# Reshaping a helical minibinder against ScpB

Our target is ScpB from a Candidatus Moranbacteria bacterium, a subunit of the SMC-Scp complex that helps organize bacterial chromosomes. The site is a mostly helical surface, with a few loops, that mixes hydrophobic and charged side chains.

Here is the target, which may be one domain of the protein: MDPKLSQIEAILFAAGEPVAKSKLATFLKLKEKELRSFLKELSDFYESQKSGLAIVQTKKQVQLVSAPKQGRLIADFLKKELHEPLSPSALEVLSIIAYRGPITHSGIEEIRGANSSFILRNLSIKGLIERKENPLDSRSYVYEVSLDFIKALGLGEVGELPDFEKLSQEEKSETERQEKKEL

And here is our starting binder, 67 residues forming two helices: MRRRRRSRLRRIHRRVYRRYGDIFLEAQREAAENGEDPGESLRRYARAYFRAFGEAAREDEREERRR

The two are predicted to dock like this:
Amino acid sequence: MDPKLSQIEAILFAAGEPVAKSKLATFLKLKEKELRSFLKELSDFYESQKSGLAIVQTKKQVQLVSAPKQGRLIADFLKKELHEPLSPSALEVLSIIAYRGPITHSGIEEIRGANSSFILRNLSIKGLIERKENPLDSRSYVYEVSLDFIKALGLGEVGELPDFEKLSQEEKSETERQEKKEL
Amino acid sequence: MRRRRRSRLRRIHRRVYRRYGDIFLEAQREAAENGEDPGESLRRYARAYFRAFGEAAREDEREERRR
Repeated sequence: MDPKLSQIEAILFAAGEPVAKSKLATFLKLKEKELRSFLKELSDFYESQKSGLAIVQTKKQVQLVSAPKQGRLIADFLKKELHEPLSPSALEVLSIIAYRGPITHSGIEEIRGANSSFILRNLSIKGLIERKENPLDSRSYVYEVSLDFIKALGLGEVGELPDFEKLSQEEKSETERQEKKEL
Repeated sequence: MRRRRRSRLRRIHRRVYRRYGDIFLEAQREAAENGEDPGESLRRYARAYFRAFGEAAREDEREERRR
């Protein structure tokens, strides 16, 4: 592969978004006609190899993308990831955030007694929770259920969750509860 | 004699999952196989989970009073 083709490929891959042809040509010290020829050559190479990659361009921009023929495959793959079942641990973390939010990562782990980092990332990706800057300490974050999640439950606010008032408060230990019951 | 506090939320969660967990997992898998919209499917199961959570919370409260 001509070194220019390899350089163009690397730049388009690293950019991850459309690149102005004029900017690319200037950087590589190419005339517009030369760049057009290299882009055609790169595109023809991908097609001849039946590559999973392709060049897409407008008059002014160019982008390296997945081949259009693979569009359905990619859509199915991405949908499958989003459809993975909520694990028992994910449901537990979700209930903690719903009833005790806003809550810090360490607050969640204190209740669970287990690491929750992976679960929090997955719940965020699924759109069920949001991370926000901690109003009491800007160097940390708090988690809340998303507005879309609250709407999906048919609620106006998180406080309308079943038994929210009772479950949102910290529980006393069974020993402490027995001591107070000595009325 | 001090005992480590057990979160009520964890206790209620375990009750819900013990009762309905396999059903939730199977229903989520079936929805994916049938090509349902992932976001709507996920929210439907979250809704069912929290409904069951409320029922389990009331059962847990009743058991606490009987002690």

Every structure and binding change you will meet is a computational prediction, not a measurement. Mutations are always in the binder, and each trial is compared with the parent sequence, the best design up to that point.

## 1. R18→E

After R18→E, the binder is expected to bind about as before. This position on the first helix has no steady contact with the target as either arginine or glutamate, which may be why reversing its charge matters so little. We keep the parent sequence.

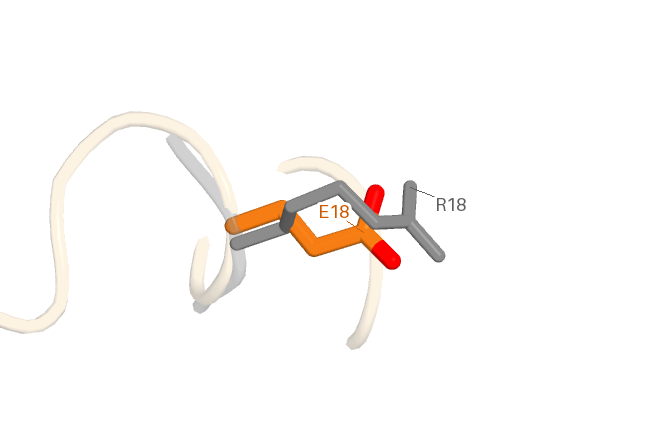
R18→E, with no target residue near enough to draw; close-ups show old side chains in gray, new ones in orange and target residues in blue. Throughout, dashed lines are the polar contacts of just the one model drawn; the text follows the consensus of the predictions, so the two can differ.

## 2. P38→T and R47→W

The P38→T, R47→W variant is predicted to reduce affinity. On the second helix, threonine adds hydrogen bonds to target L82, E84 and K126. Tryptophan reaches target L155 and P162 but gives up arginine's hydrogen bond to the backbone of target A152. The whole binder shifts, and its F50 leaves target L153, so the new contacts may come at the expense of the overall fit. We drop both mutations.

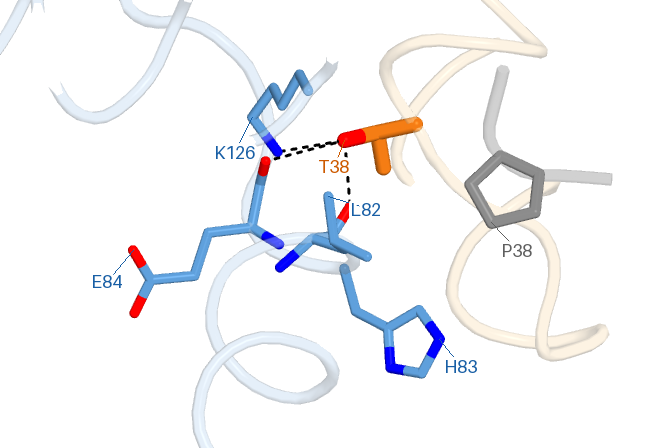
P38→T beside target L82, H83, E84 and K126, with the old binder overlaid on the new pose.

## 3. F50→L

With F50→L, modelled binding falls far below that of the parent sequence. This phenylalanine on the second helix sits in a largely hydrophobic pocket formed by target L94, S95, A98, Y99, F149, L153 and L161. With leucine, the binder has no reliable placement. Leucine is hydrophobic too, so the pocket probably needs the ring's size and flat shape. F50 stays.

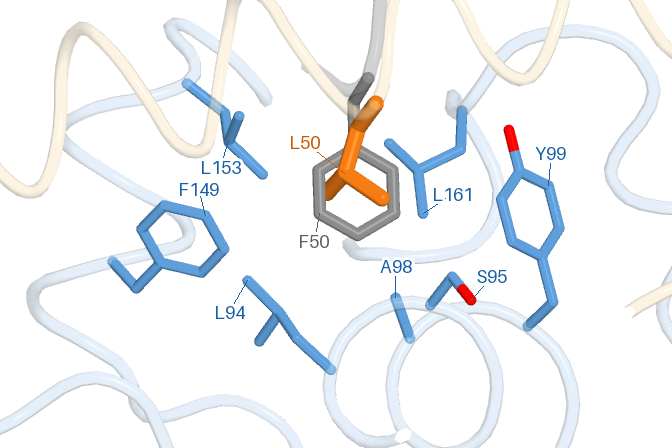
F50→L among target L94, S95, A98, Y99, F149, L153 and L161.

## 4. R3→L and Q28→N

Now we make R3→L and Q28→N, and the prediction is impaired binding. Position 3, in the binder's N-terminal tail, has no lasting contact either way. On the first helix, asparagine still meets target P85 but loses glutamine's hydrogen bond to the backbone of target L86. The shorter amide probably cannot reach, although the pairing leaves the blame uncertain. We keep neither.

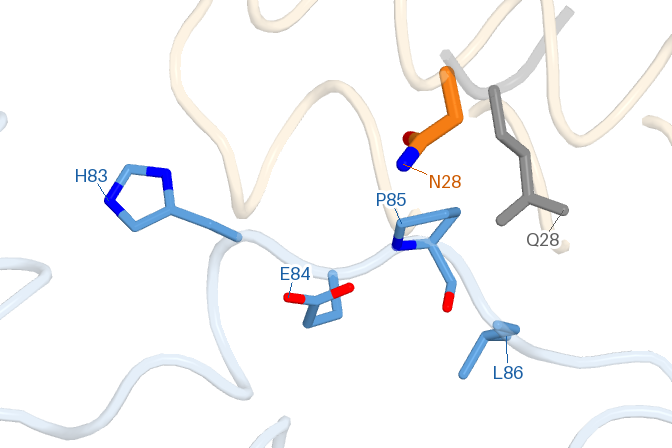
Q28→N near target H83, E84, P85 and L86.

## 5. L42→T

After L42→T, the binder is predicted to bind more tightly. From the second helix, threonine touches target L86, K126 and L128, just as leucine does, while binder F53 loses target L167. These contacts do not explain the gain, though a smaller, more polar side chain may sit more comfortably beside the lysine. T42 joins the parent sequence.

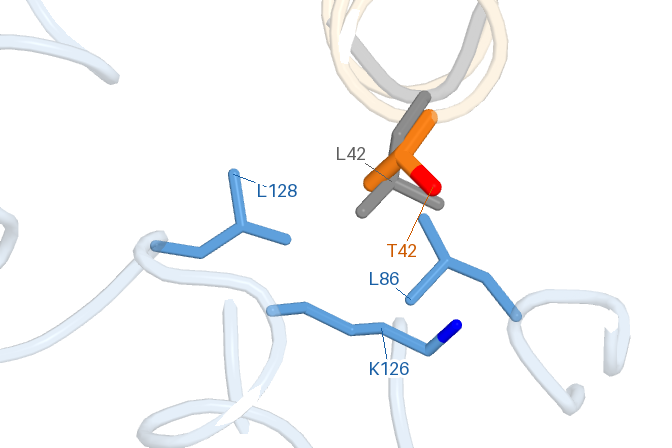
L42→T beside target L86, K126 and L128.

## 6. L9→S and R43→E

Combining L9→S with R43→E is predicted to cut affinity sharply. In the parent sequence, L9 on the first helix nestles against target I96, Y99, R100 and L167, and R43 on the second rests on target A152. The variant has no dependable docked structure. Serine removes hydrophobic bulk, and glutamate puts negative charge near target D148; either could be responsible. Both are discarded.

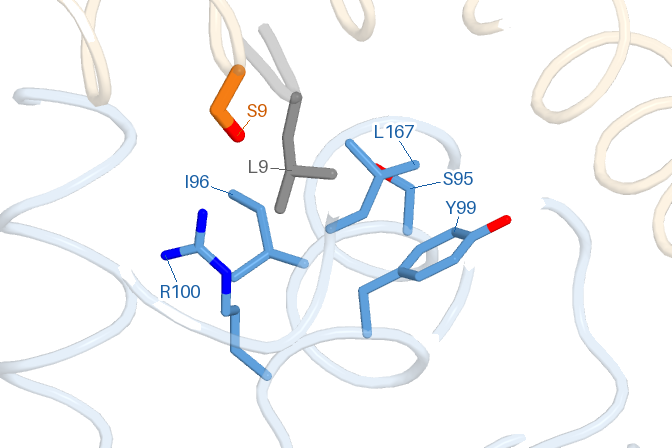
L9→S with target S95, I96, Y99, R100 and L167.

## 7. Y17→F and D37→G

With Y17→F and D37→G, expected binding is greatly reduced. Phenylalanine preserves tyrosine's contacts from the first helix to target P88 and L91. Position 37, in the loop between the binder's helices, makes no steady contact before or after. Yet binder L25 loses target P85, and binder Q28 loses target L86. Perhaps glycine loosens the turn, but we cannot separate the mutations, and we keep neither.

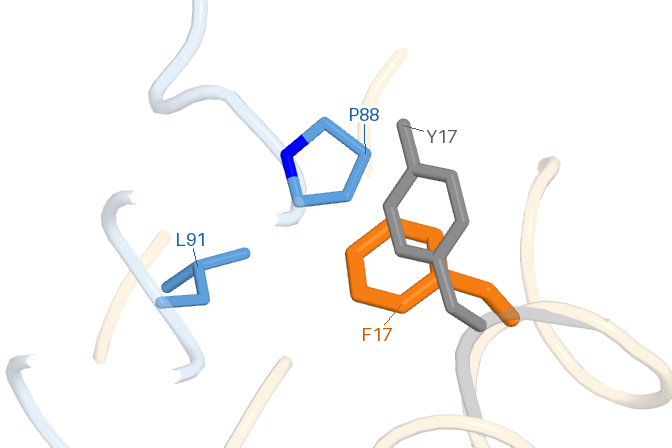
Y17→F beside target P88 and L91.

## 8. D37→L and G54→I

Next come D37→L and G54→I, and what follows is a severe predicted impairment, with no trustworthy arrangement of the complex. G54, on the second helix, only grazes target P162, and a branched side chain may not fit there. The binder's loop also loses its aspartate again, a residue that often stabilizes the start of a helix. The parent sequence stands.

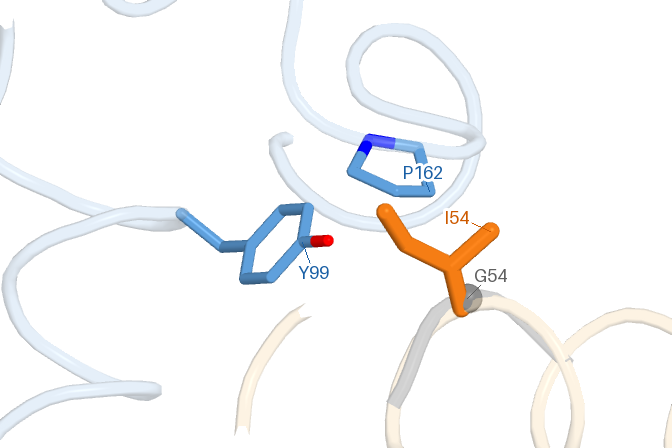
G54→I near target Y99 and P162.

## 9. L25→E and D37→Y

After L25→E and D37→Y, the binder is expected to bind much more loosely. Leucine on the first helix lies against target P85, whereas glutamate merely brushes target P88. A charged group is a poor substitute for nonpolar contact with a proline ring. But tyrosine, which finds no target partner, also replaces D37, so the cause remains open. We reject the pair.

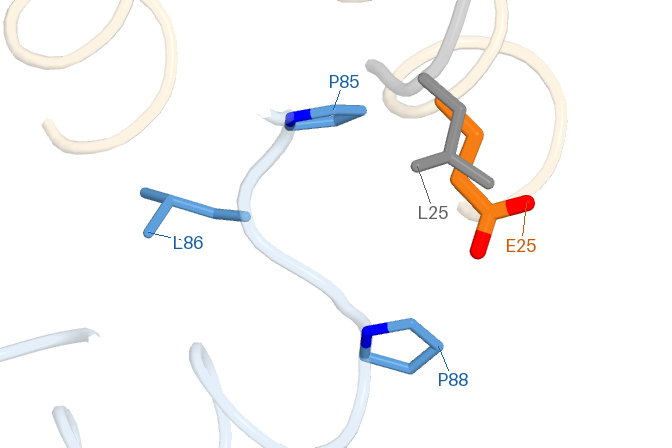
L25→E near target P85, L86 and P88.

## 10. A46→E and F50→L

The A46→E, F50→L variant is strongly affinity-reducing in the model, and its position on the target is uncertain. Binder A46 lightly touches target L153, so glutamate would bring charge to the hydrophobic pocket's edge. Since F50→L alone is predicted to be so damaging, we learn little about A46. Neither goes forward.

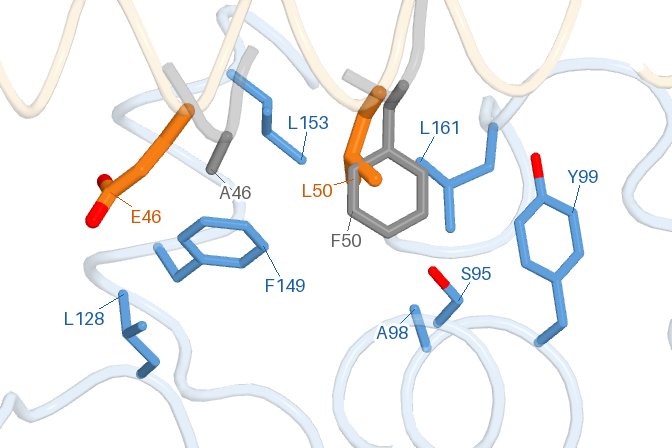
A46→E and F50→L amid target S95, A98, Y99, L128, F149, L153 and L161.

## 11. R10→T

With R10→T, predicted binding is comparable to that of the parent sequence. This first-helix arginine forms a salt bridge with target E92, touches target I111 and R112, and hydrogen-bonds to the latter's backbone. Threonine offers just a hydrogen bond to E92, while binder F53 regains target L167 and binder L25 loses target P85. Well connected as it looks, the arginine seems replaceable. The parent sequence is unchanged.

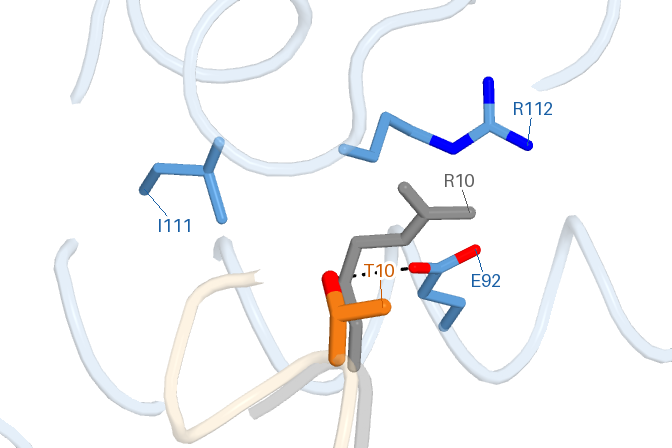
R10→T with target E92, I111 and R112.

## 12. R43→A and R47→L

We change the second helix by R43→A and R47→L, and the computed result is weaker binding. Alanine only skims target A152. Leucine meets target L153 but cannot donate arginine's hydrogen bond to the A152 backbone. Binder F50 and I12 also lose target L153 and L167, respectively, despite gains elsewhere. This edge may prefer long side chains, so far as a pair can tell us. Both arginines stay.

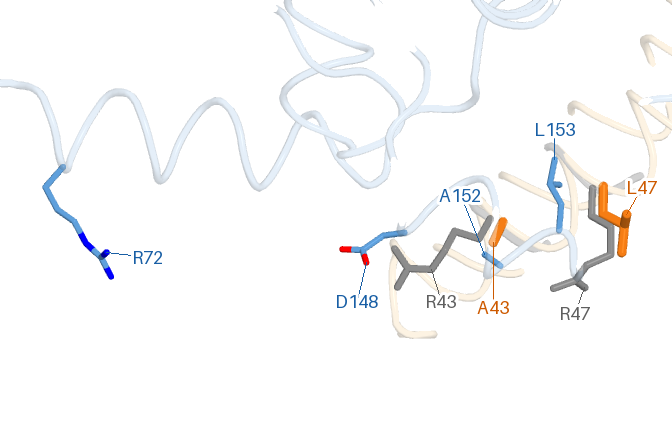
R43→A and R47→L near target R72, D148, A152 and L153.

## 13. G39→I and Y45→M

After G39→I and Y45→M, the binder is expected to bind tighter. Neither original residue on the second helix steadily contacts the target. Now isoleucine just reaches target L82 and K126, and methionine settles against target L86. Binder R43 gains a salt bridge to target D148, though binder L25 loses target P85. Added hydrophobic contact plausibly helps, but the credit belongs to the pair, and both enter the parent sequence.

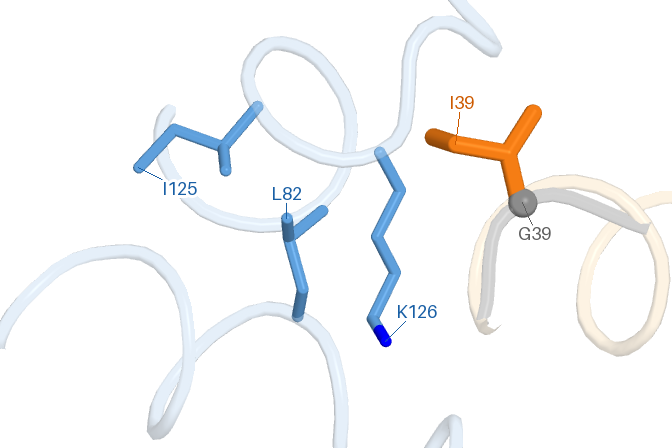
G39→I near target L82, I125 and K126.

## 14. Y17→E and R47→K

The Y17→E, R47→K variant is predicted to enhance affinity. Glutamate keeps target P88 but lets go of target L91. Lysine gives up the hydrogen bond to target A152, only glancing off it and L153, so that bond appears dispensable. Binder L25 does recover target P85, but the contacts offer no clear explanation for the gain. We carry both forward.

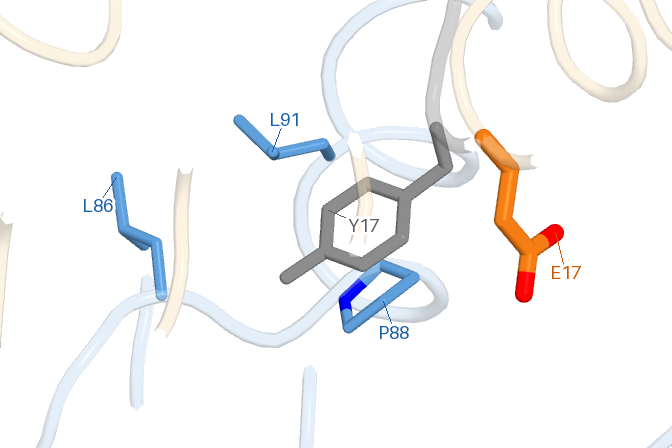
Y17→E beside target L86, P88 and L91.

## 15. M45→Y and G54→L

With M45→Y and G54→L, modelled binding drops steeply. Tyrosine loses methionine's now light contact with target L86. Leucine presses against target P162, while binder I12 loses target L167 and binder F50 loses target L153. Bulk at position 54 may wedge the proteins apart, which would fit trial 8, though neither trial isolates it. We retain M45 and G54.

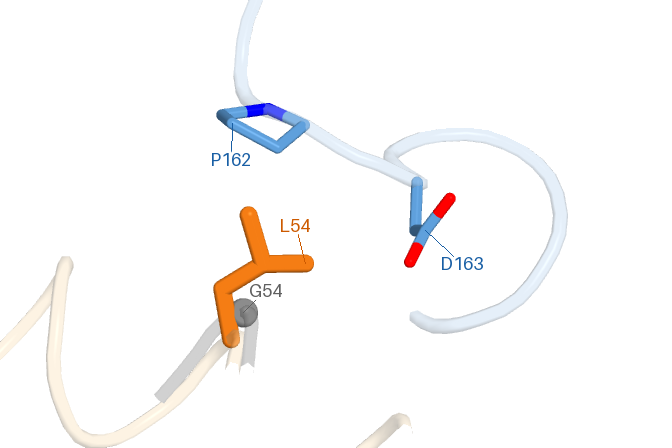
G54→L next to target P162 and D163.

## 16. F24→Y

The binder is changed by F24→Y, and a large predicted impairment follows. On the first helix, phenylalanine lies just within reach of target L91; tyrosine meets target P85 instead. Binder Y20 gains contacts along target L86 to P88, but binder L25 and Q28 lose P85, and binder H13 loses L91. Accommodating one extra hydroxyl seems to disturb this whole patch. F24 stays.

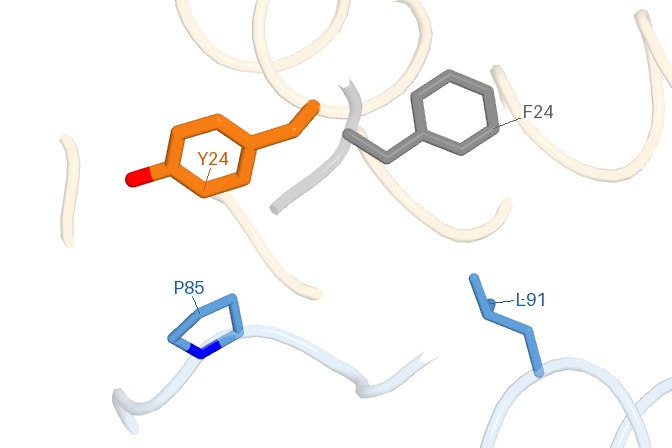
F24→Y with target P85 and L91.

## 17. E26→R and R43→F

After E26→R and R43→F, the binder is predicted to bind about as before. Position 26, on the first helix, stays clear of the target. Phenylalanine keeps target A152 and spreads across target G127, L128, D148 and F149, while binder E64 loses its salt bridge to target R177. The changes may offset each other; broader contact brings no evident advantage. We keep the parent sequence.

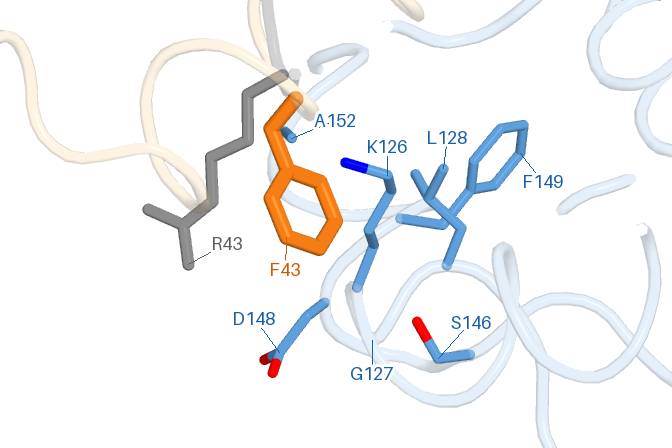
R43→F among target K126, G127, L128, S146, D148, F149 and A152.

## What this target wants

The best design carries Y17→E, G39→I, L42→T, Y45→M and R47→K. It is predicted to bind far better than our starting point, with a confidently modelled interface.

Here is its sequence: MRRRRRSRLRRIHRRVERRYGDIFLEAQREAAENGEDPIESTRRMAKAYFRAFGEAAREDEREERRR

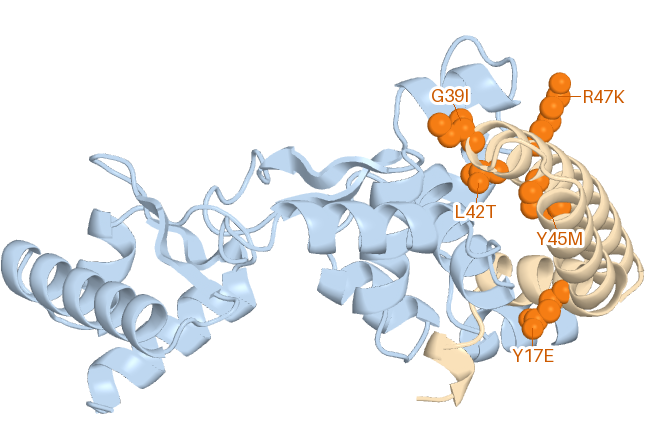
The whole final complex, with the target in pale blue, the binder in pale orange and side chains that differ from the start as orange spheres.

Above all, the predictions favor phenylalanine at binder position 50, filling the hydrophobic pocket, with the aromatic Y49 and F53 beside it at target S95. On the binder's first helix, they favor hydrophobic L9 against target Y99 and L167, and an undisturbed grip on target P85 to L91: H13, an F24 without a hydroxyl, a nonpolar L25 and a Q28 long enough to bond to the backbone.

Around that core, they favor a small threonine at binder position 42, hydrophobic I39 and M45 together, and E17 together with K47. Binder positions 10 and 18 look tolerant, and 43 appears to accept either arginine or phenylalanine.

The clearest things to avoid are leucine at binder position 50 and tyrosine at 24. More tentatively, since these changes only come in pairs, the predictions argue against shrinking L9, adding bulk at G54 or replacing the loop's D37, even though it has no steady contact with the target.